The target is a bacterial DUF2442 domain-containing protein, or possibly one domain of it: MSKTAYRIAAVAALPGSRLRVEYVGGNLIEVDLSELIAGSRAMSHLADAEQFAAVRVGDYGWTVVWDDDAEMSSDRLMEMALEQRGRTDALEFRRWQERNHLSLNAAAEAIGLTRRTVSQYRTGVRPVPRTVALACKGWEAERDHAPV

Our starting binder is an antibody Fv, with a heavy chain (HC) and a light chain (LC): VH: DVQLQESGPSLVKPSQTLSLTCSVTGDSIDNNEWSWIRKFPGNRLEYMGYVDDEGDTDYNPSLKSRISITRDTSKNQYYLDLNSVTTEDTATYYCANGQLEYWGQGTLVTVSA VL: DIVLTQSPATLSVTPGNSVSLSCRASQSIIFNLHWYQQKSHESPRLLIKFADILMSGIPSRFSGSGSGTDFTLSINSVETEDFGMYFCQQSDEYPYTFGGGTKLEIK

Structure prediction before any mutation:
Amino acid sequence: MSKTAYRIAAVAALPGSRLRVEYVGGNLIEVDLSELIAGSRAMSHLADAEQFAAVRVGDYGWTVVWDDDAEMSSDRLMEMALEQRGRTDALEFRRWQERNHLSLNAAAEAIGLTRRTVSQYRTGVRPVPRTVALACKGWEAERDHAPV
Amino acid sequence: DVQLQESGPSLVKPSQTLSLTCSVTGDSIDNNEWSWIRKFPGNRLEYMGYVDDEGDTDYNPSLKSRISITRDTSKNQYYLDLNSVTTEDTATYYCANGQLEYWGQGTLVTVSA
Amino acid sequence: DIVLTQSPATLSVTPGNSVSLSCRASQSIIFNLHWYQQKSHESPRLLIKFADILMSGIPSRFSGSGSGTDFTLSINSVETEDFGMYFCQQSDEYPYTFGGGTKLEIK
Repeated sequence: MSKTAYRIAAVAALPGSRLRVEYVGGNLIEVDLSELIAGSRAMSHLADAEQFAAVRVGDYGWTVVWDDDAEMSSDRLMEMALEQRGRTDALEFRRWQERNHLSLNAAAEAIGLTRRTVSQYRTGVRPVPRTVALACKGWEAERDHAPV
Repeated sequence: DVQLQESGPSLVKPSQTLSLTCSVTGDSIDNNEWSWIRKFPGNRLEYMGYVDDEGDTDYNPSLKSRISITRDTSKNQYYLDLNSVTTEDTATYYCANGQLEYWGQGTLVTVSA
Repeated sequence: DIVLTQSPATLSVTPGNSVSLSCRASQSIIFNLHWYQQKSHESPRLLIKFADILMSGIPSRFSGSGSGTDFTLSINSVETEDFGMYFCQQSDEYPYTFGGGTKLEIK
């Protein structure tokens, strides 16, 4: 896994319970946490703008943290940003890889891609072509009908 | 402070391979992504590609059959090879980090018979 | 590839006046737009990253704005050292692409 694609370099609190997250590799996302905060007892105190603004980078860039009880992983923030941006292409690719328990290398081999390309699809840096989406579905179809 | 310095020939003949070196000081090349960019006469900039912190590459599709970017972590250097050059490859070549924040001084490469 | 269109191609200004430079993207790039200055015989210098984040060491007379497809670099009270080329660059999709540039010159 590329540490530049997933390690957080900087985080900033924005109005409306939003975060701006910059990754070491240069990717920058915005994520709205207002629904999460409203629906979570552990994080409900972050509805207060002053407490929300205390966010900092944690765990050597693998998390953001507000306090001992409130932190979020880099990957969860990225996934939420993809959801909020409507990036169903990246989300469907991530779900295909995860439900089939595929590593980056295994996913790349399964459908004839490089590990780098798989990482780019998962992070949303590169749009997932329809041909790749169909390859993922075709791979599952062949697996499900393979002889025992 | 991170510093980058291009080196290599200033004149290359058509059909040859253009080979450039970028020397990086002030950080290990294992800690970042590293790019090549070129500027043509007439001020057009073209992103050529990069090598990441694991040694994997991604190239501009316009160059994909001709370009190779490699690195040597022991020398803290990375390299550009551009095959089968023509006069249209005459440009100033820059090395830079992946975020294009730190740039080398640039080196003019002329492709001429 | 994402096309970035910069306008005007040349902008003549008397020092002390303020200017705005435009960059338009062929599709939404959200805020993934960066501004560079390049003076003669120098490498590009990053001024603004992510549409509006001023880089350390860049004078506060420079500012950036915009999102989606339309972006602006503003220079309040242009100084003589500001003359040169200005480029926008997008990082929303590979390959990264640059605009054609705006030449800022003395009137």

The site is rich in arginine. It takes in the target's N-terminus, a stretch of strands and loop from Arg20 to Glu30, helical residues including Arg85, Arg115, Arg116 and Gln120, and a loop running from Gly124 to Pro127.

Every structure and binding change here is a computer model's prediction, not an experimental observation. We number each chain sequentially, and residues without an HC or LC label belong to the target. Each mutant is built on, and compared with, the best design so far, the incumbent.

## Mutant 1: LC position 50

If we make LC Phe50→Val, in CDR-L2, the binder is predicted to bind worse. An aromatic ring gives way to a short, branched side chain. Neither the start nor the mutant settles into a reliable pose, so we cannot point to a lost contact.

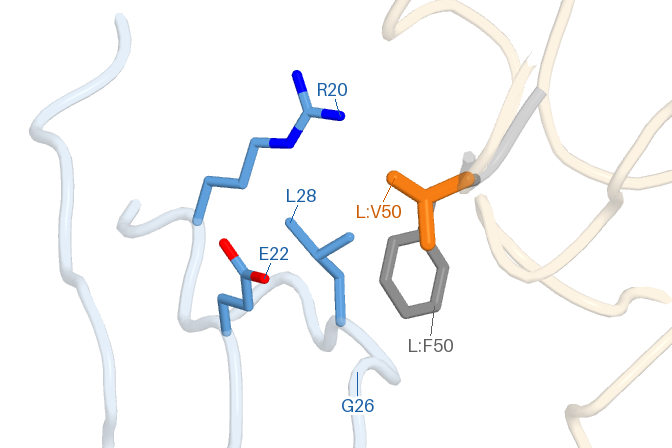
LC Phe50→Val near Arg20, Glu22, Gly26 and Leu28, with the old side chain gray, the new one orange and target residues blue. These views use one predicted model apiece and draw its polar contacts as dashes; the text follows the consensus of the predictions, so the two can differ.

## Mutant 2: LC positions 32 and 50

Assuming the binder acquires LC Asn32→Gly/Phe50→Leu, the complex is expected to be less stable. We remove an amide from CDR-L1 and the ring from CDR-L2, but with the pose still uncertain, we cannot apportion the loss.

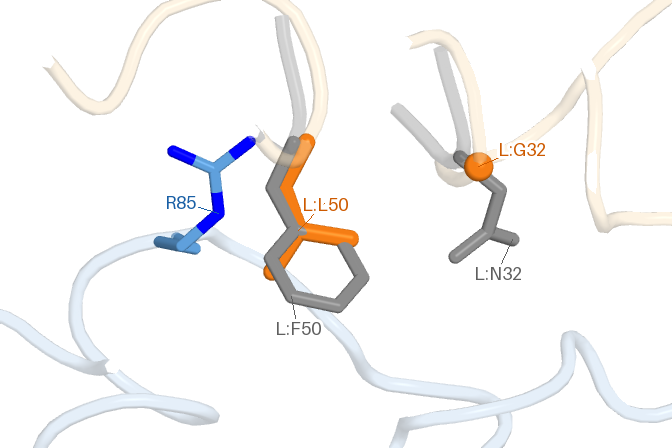
LC Asn32→Gly/Phe50→Leu with Arg85, the old binder overlaid on the new pose.

## Mutant 3: HC positions 50 and 52

Next comes HC Tyr50→Val/Asp52→Ala, and its predicted consequence is essentially no difference. CDR-H2 sheds a ring and a negative charge, and there is no dependable pose to interpret. The start remains the incumbent.

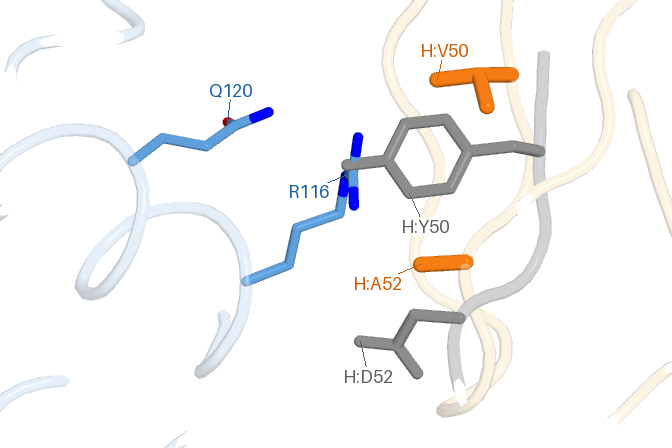
HC Tyr50→Val/Asp52→Ala with Arg116 and Gln120.

## Mutant 4: LC position 50

Here the binder carries LC Phe50→Trp, and it underperforms the incumbent in predicted binding. Again, no trustworthy contacts explain why. Since smaller and larger replacements both lose, we might infer that this position prefers phenylalanine's particular shape.

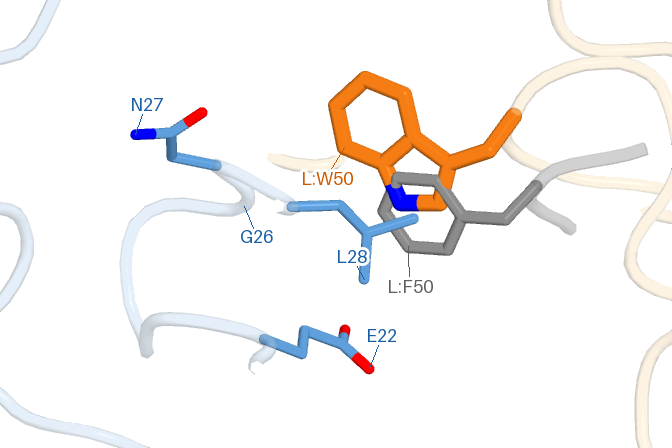
LC Phe50→Trp with Glu22, Gly26, Asn27 and Leu28.

## Mutant 5: HC positions 50 and 99

With HC Tyr50→Asp/Gln99→Tyr, the modelled grip on the target is worse. An acid in CDR-H2 might seem to suit an arginine-rich site, but it arrives with a bulky ring in CDR-H3. The pose is unresolved, and either edit could be responsible.

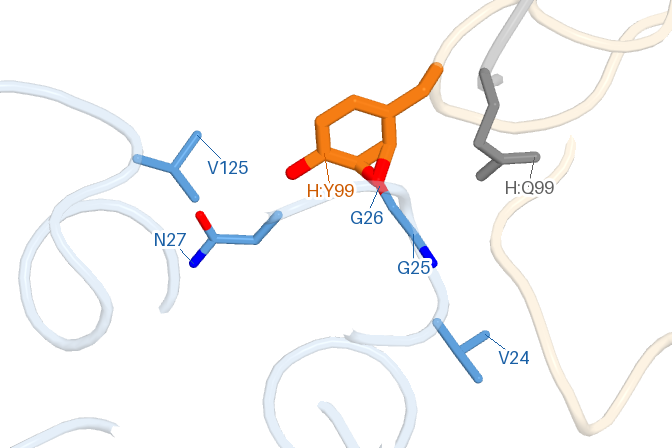
HC Gln99→Tyr with Val24, Gly25, Gly26, Asn27 and Val125.

## Mutant 6: HC position 50

If we make HC Tyr50→Phe, the binder should, by prediction, bind about equally well. Only the hydroxyl goes, which suggests that it contributes little in this poorly defined complex.

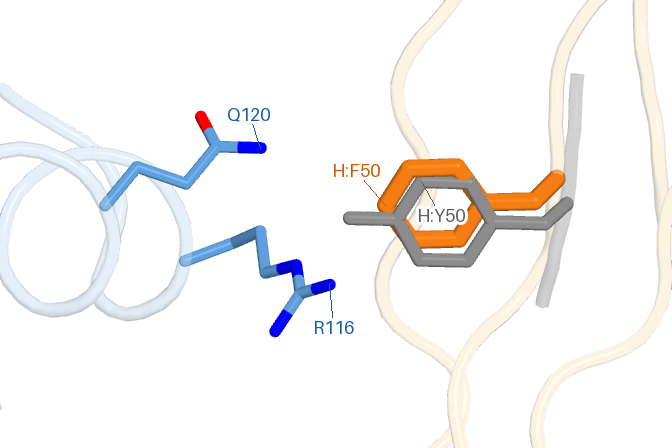
HC Tyr50→Phe with Arg116 and Gln120.

## Mutant 7: HC position 50 and LC position 30

Given HC Tyr50→Phe/LC Ile30→Ser, the computed complex is about as stable as before. Adding a small polar residue in CDR-L1 to the previous edit makes no evident difference, and the pose stays uncertain.

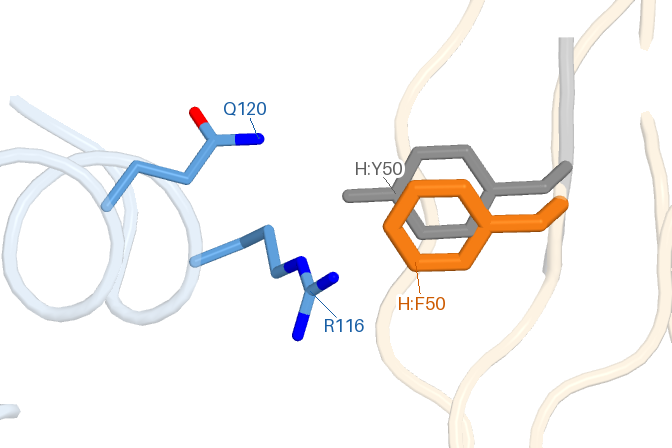
HC Tyr50→Phe, in the double mutant, with Arg116 and Gln120.

## Mutant 8: HC position 50

For HC Tyr50→Lys, the prediction is again little change. The lysine lies close to Arg116, positive beside positive. That is an unpromising pairing, though it brings no clear penalty against the start, which is still our incumbent.

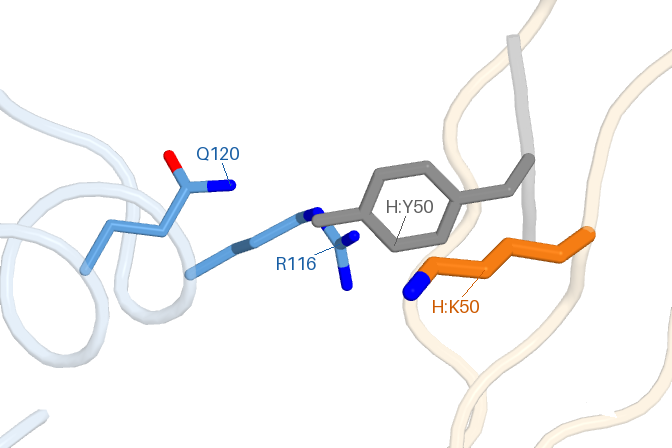
HC Tyr50→Lys with Arg116 and Gln120.

## Mutant 9: LC positions 30 and 55

This binder carries LC Ile30→Val/Met55→Leu, and it outperforms the incumbent in predicted binding. We now have a credible pose. LC Val30 rests against Ile29, Glu30 and Arg85, while LC Leu55, in CDR-L2, makes no lasting contact with the target.

A compact hydrophobic residue may fit well against the carbon portions of those side chains. But LC Leu55 could act indirectly, so the credit belongs to the pair. We carry both forward.

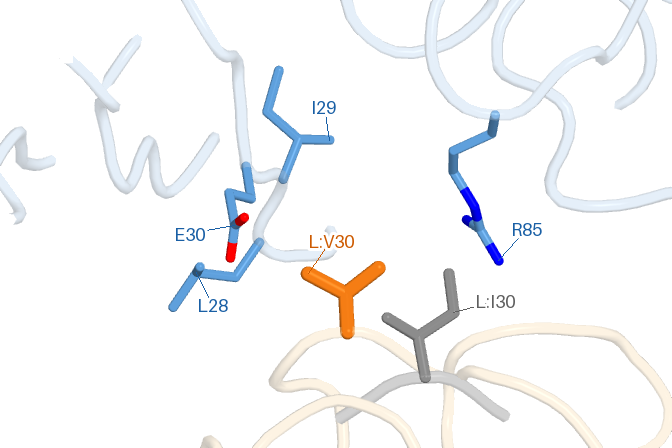
LC Ile30→Val with Leu28, Ile29, Glu30 and Arg85.

## Mutant 10: LC position 93

With LC Glu93→Met, in CDR-L3, the binder is predicted to grip better. Both side chains lie against Pro127, and a flexible, nonpolar methionine plausibly suits that ring better than a carboxylate does.

The heavy chain adjusts too. HC Glu33 now packs against Arg116, and HC Asp56 gains packing and hydrogen bonding with Thr114, while HC Tyr50 gives up its hydrogen bond and packing with Arg116. This mutant becomes the incumbent.

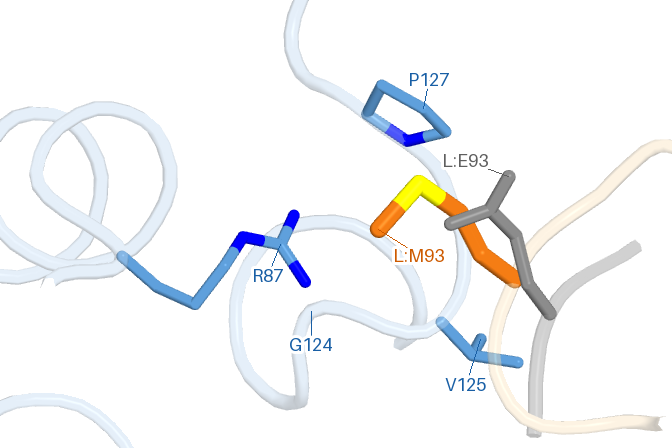
LC Glu93→Met with Arg87, Gly124, Val125 and Pro127.

## Mutant 11: HC position 33 and LC position 31

If we make HC Glu33→Asp/LC Phe31→Gly, predicted binding improves. Look at what we surrender: HC Glu33, in CDR-H1, has a salt bridge to Arg116, and LC Phe31 packs against Arg20, Leu28 and Glu30. The glycine only grazes Leu28.

But the pose shifts. The shorter HC Asp33 hydrogen-bonds to Thr4 and packs against it. HC Asp53 also touches Thr4, and hydrogen-bonds to Ser2 and the Lys3 backbone. Meanwhile, HC Asp56 leaves Thr114, and HC Asp58 stops packing against Arg126.

Perhaps trimming these side chains lets the antibody settle against the target's N-terminus. We cannot separate the edits, and we keep both.

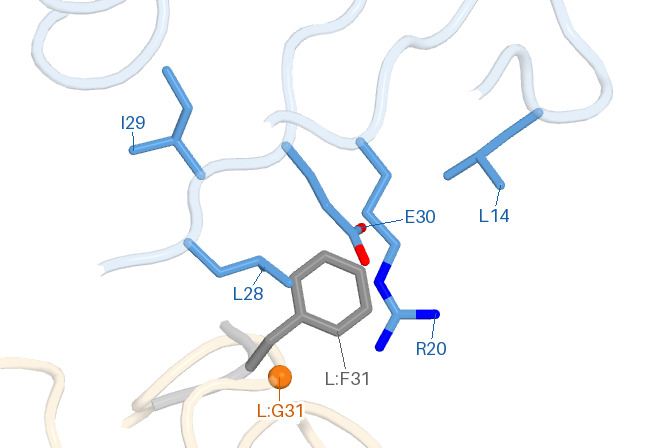
LC Phe31→Gly with Leu14, Arg20, Leu28, Ile29 and Glu30.

## Mutant 12: HC position 50

Assuming the binder acquires HC Tyr50→Arg, the complex is expected to be roughly as stable as before. The tyrosine's hydrogen bond to Gln120 is replaced by a positive charge near Arg116. That sounds costly, and the contacts do not explain why it is tolerated. The incumbent stays.

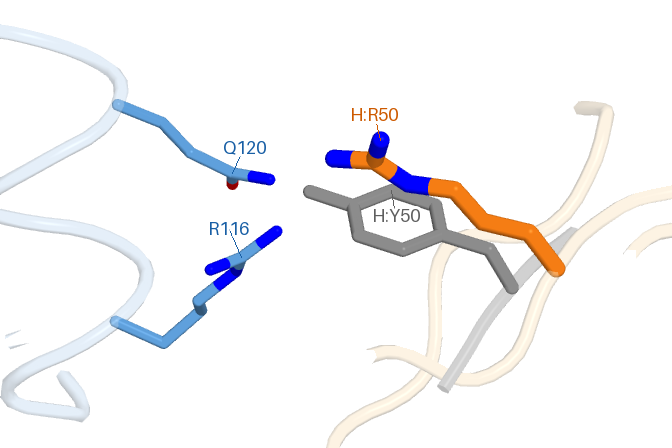
HC Tyr50→Arg with Arg116 and Gln120.

## Mutant 13: LC position 92

Now take LC Asp92→Tyr, whose predicted consequence is a large loss. This CDR-L3 aspartate forms a salt bridge with Arg85, whereas the tyrosine merely brushes Arg85, Arg87, Gly124 and Val125.

The LC Ser28 backbone also loses its hydrogen bond to Arg85, and HC Glu54 loses its bonds to the backbone of Met1 and Ser2. The salt bridge probably helps position the whole antibody, so we keep the aspartate.

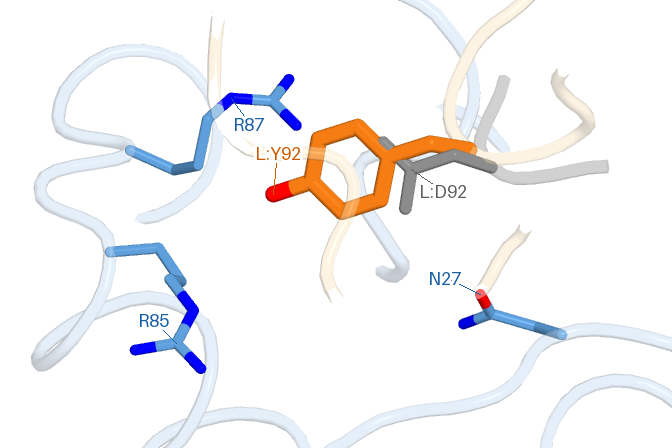
LC Asp92→Tyr with Asn27, Arg85 and Arg87.

## Mutant 14: HC position 50

Carrying HC Tyr50→Ser, the binder far outperforms the incumbent in predicted binding. Where tyrosine bonds to Gln120, serine hydrogen-bonds to Arg116 through both side chain and backbone. The HC Asp56 backbone and LC Tyr94 also gain hydrogen bonds to that arginine.

We can infer that serine makes room for Arg116 while offering it an oxygen to bond with. Valine and aspartate bring no such gain earlier, although each comes with another edit and on the starting design. We adopt the serine.

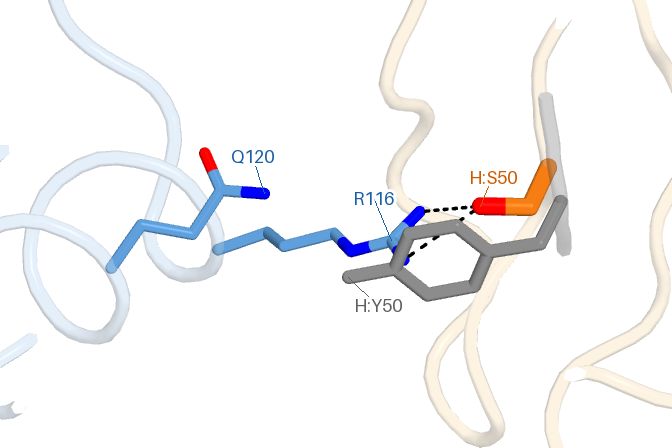
HC Tyr50→Ser with Arg116 and Gln120.

## Mutant 15: HC position 50

With HC Ser50→Pro, the modelled grip is far worse. Serine's hydrogen bonds disappear, and proline hardly reaches Arg116. The HC Asp56 backbone lets go of that arginine, HC Gln99 comes away from Gly25, and LC Ser91 loses its bond to the Gly26 backbone.

Proline lacks a hydroxyl and constrains the backbone, and either could matter. Small size alone appears insufficient.

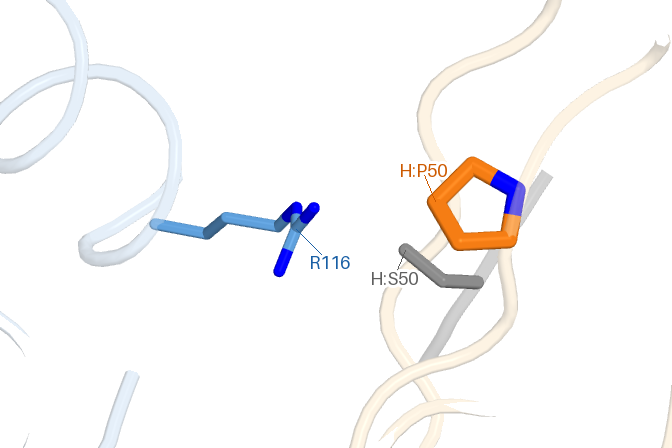
HC Ser50→Pro with Arg116.

## The resulting design

Our best design is mutant 14, which carries HC Glu33→Asp/Tyr50→Ser and LC Ile30→Val/Phe31→Gly/Met55→Leu/Glu93→Met. It is predicted to bind far better than the start, with a confidently modelled interface.

Here is its sequence: VH: DVQLQESGPSLVKPSQTLSLTCSVTGDSIDNNDWSWIRKFPGNRLEYMGSVDDEGDTDYNPSLKSRISITRDTSKNQYYLDLNSVTTEDTATYYCANGQLEYWGQGTLVTVSA VL: DIVLTQSPATLSVTPGNSVSLSCRASQSIVGNLHWYQQKSHESPRLLIKFADILLSGIPSRFSGSGSGTDFTLSINSVETEDFGMYFCQQSDMYPYTFGGGTKLEIK

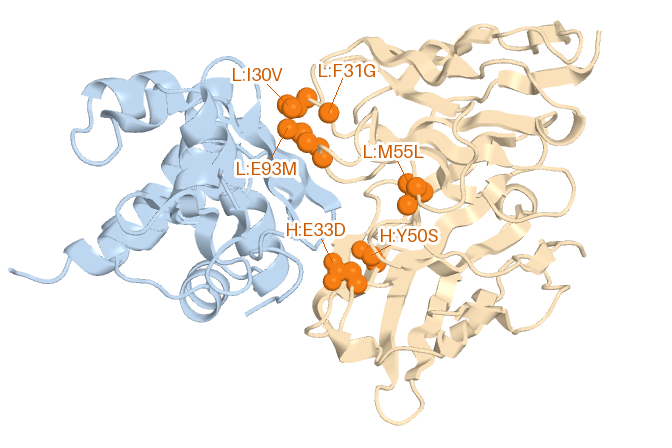
The whole final complex, with the target pale blue, the binder pale orange and side chains that differ from the start as orange spheres.

So what does this target want? The predictions favor a small hydroxyl side chain at HC 50, bonding to Arg116 alongside LC Tyr94 and HC Asp56. They favor acids facing the other arginines, most clearly LC Asp92 at Arg85. The final model also pairs HC Glu54 with Arg115, HC Asp58 with Arg126 and LC Asp52 with Arg20, though no mutant tests these.

They favor short polar residues, HC Asp33 and Asp53, at the target's N-terminus, with the former introduced together with LC Gly31. Nonpolar side chains supply packing: LC Met93 on Val125 and Pro127, LC Val30 on Glu30 and Arg85, and LC Phe50 on Glu22, Gly26 and Leu28.

By the same predictions, we should avoid proline at HC 50, tyrosine at LC 92, and valine or tryptophan at LC 50, and expect no benefit from a positive charge at HC 50, beside Arg116.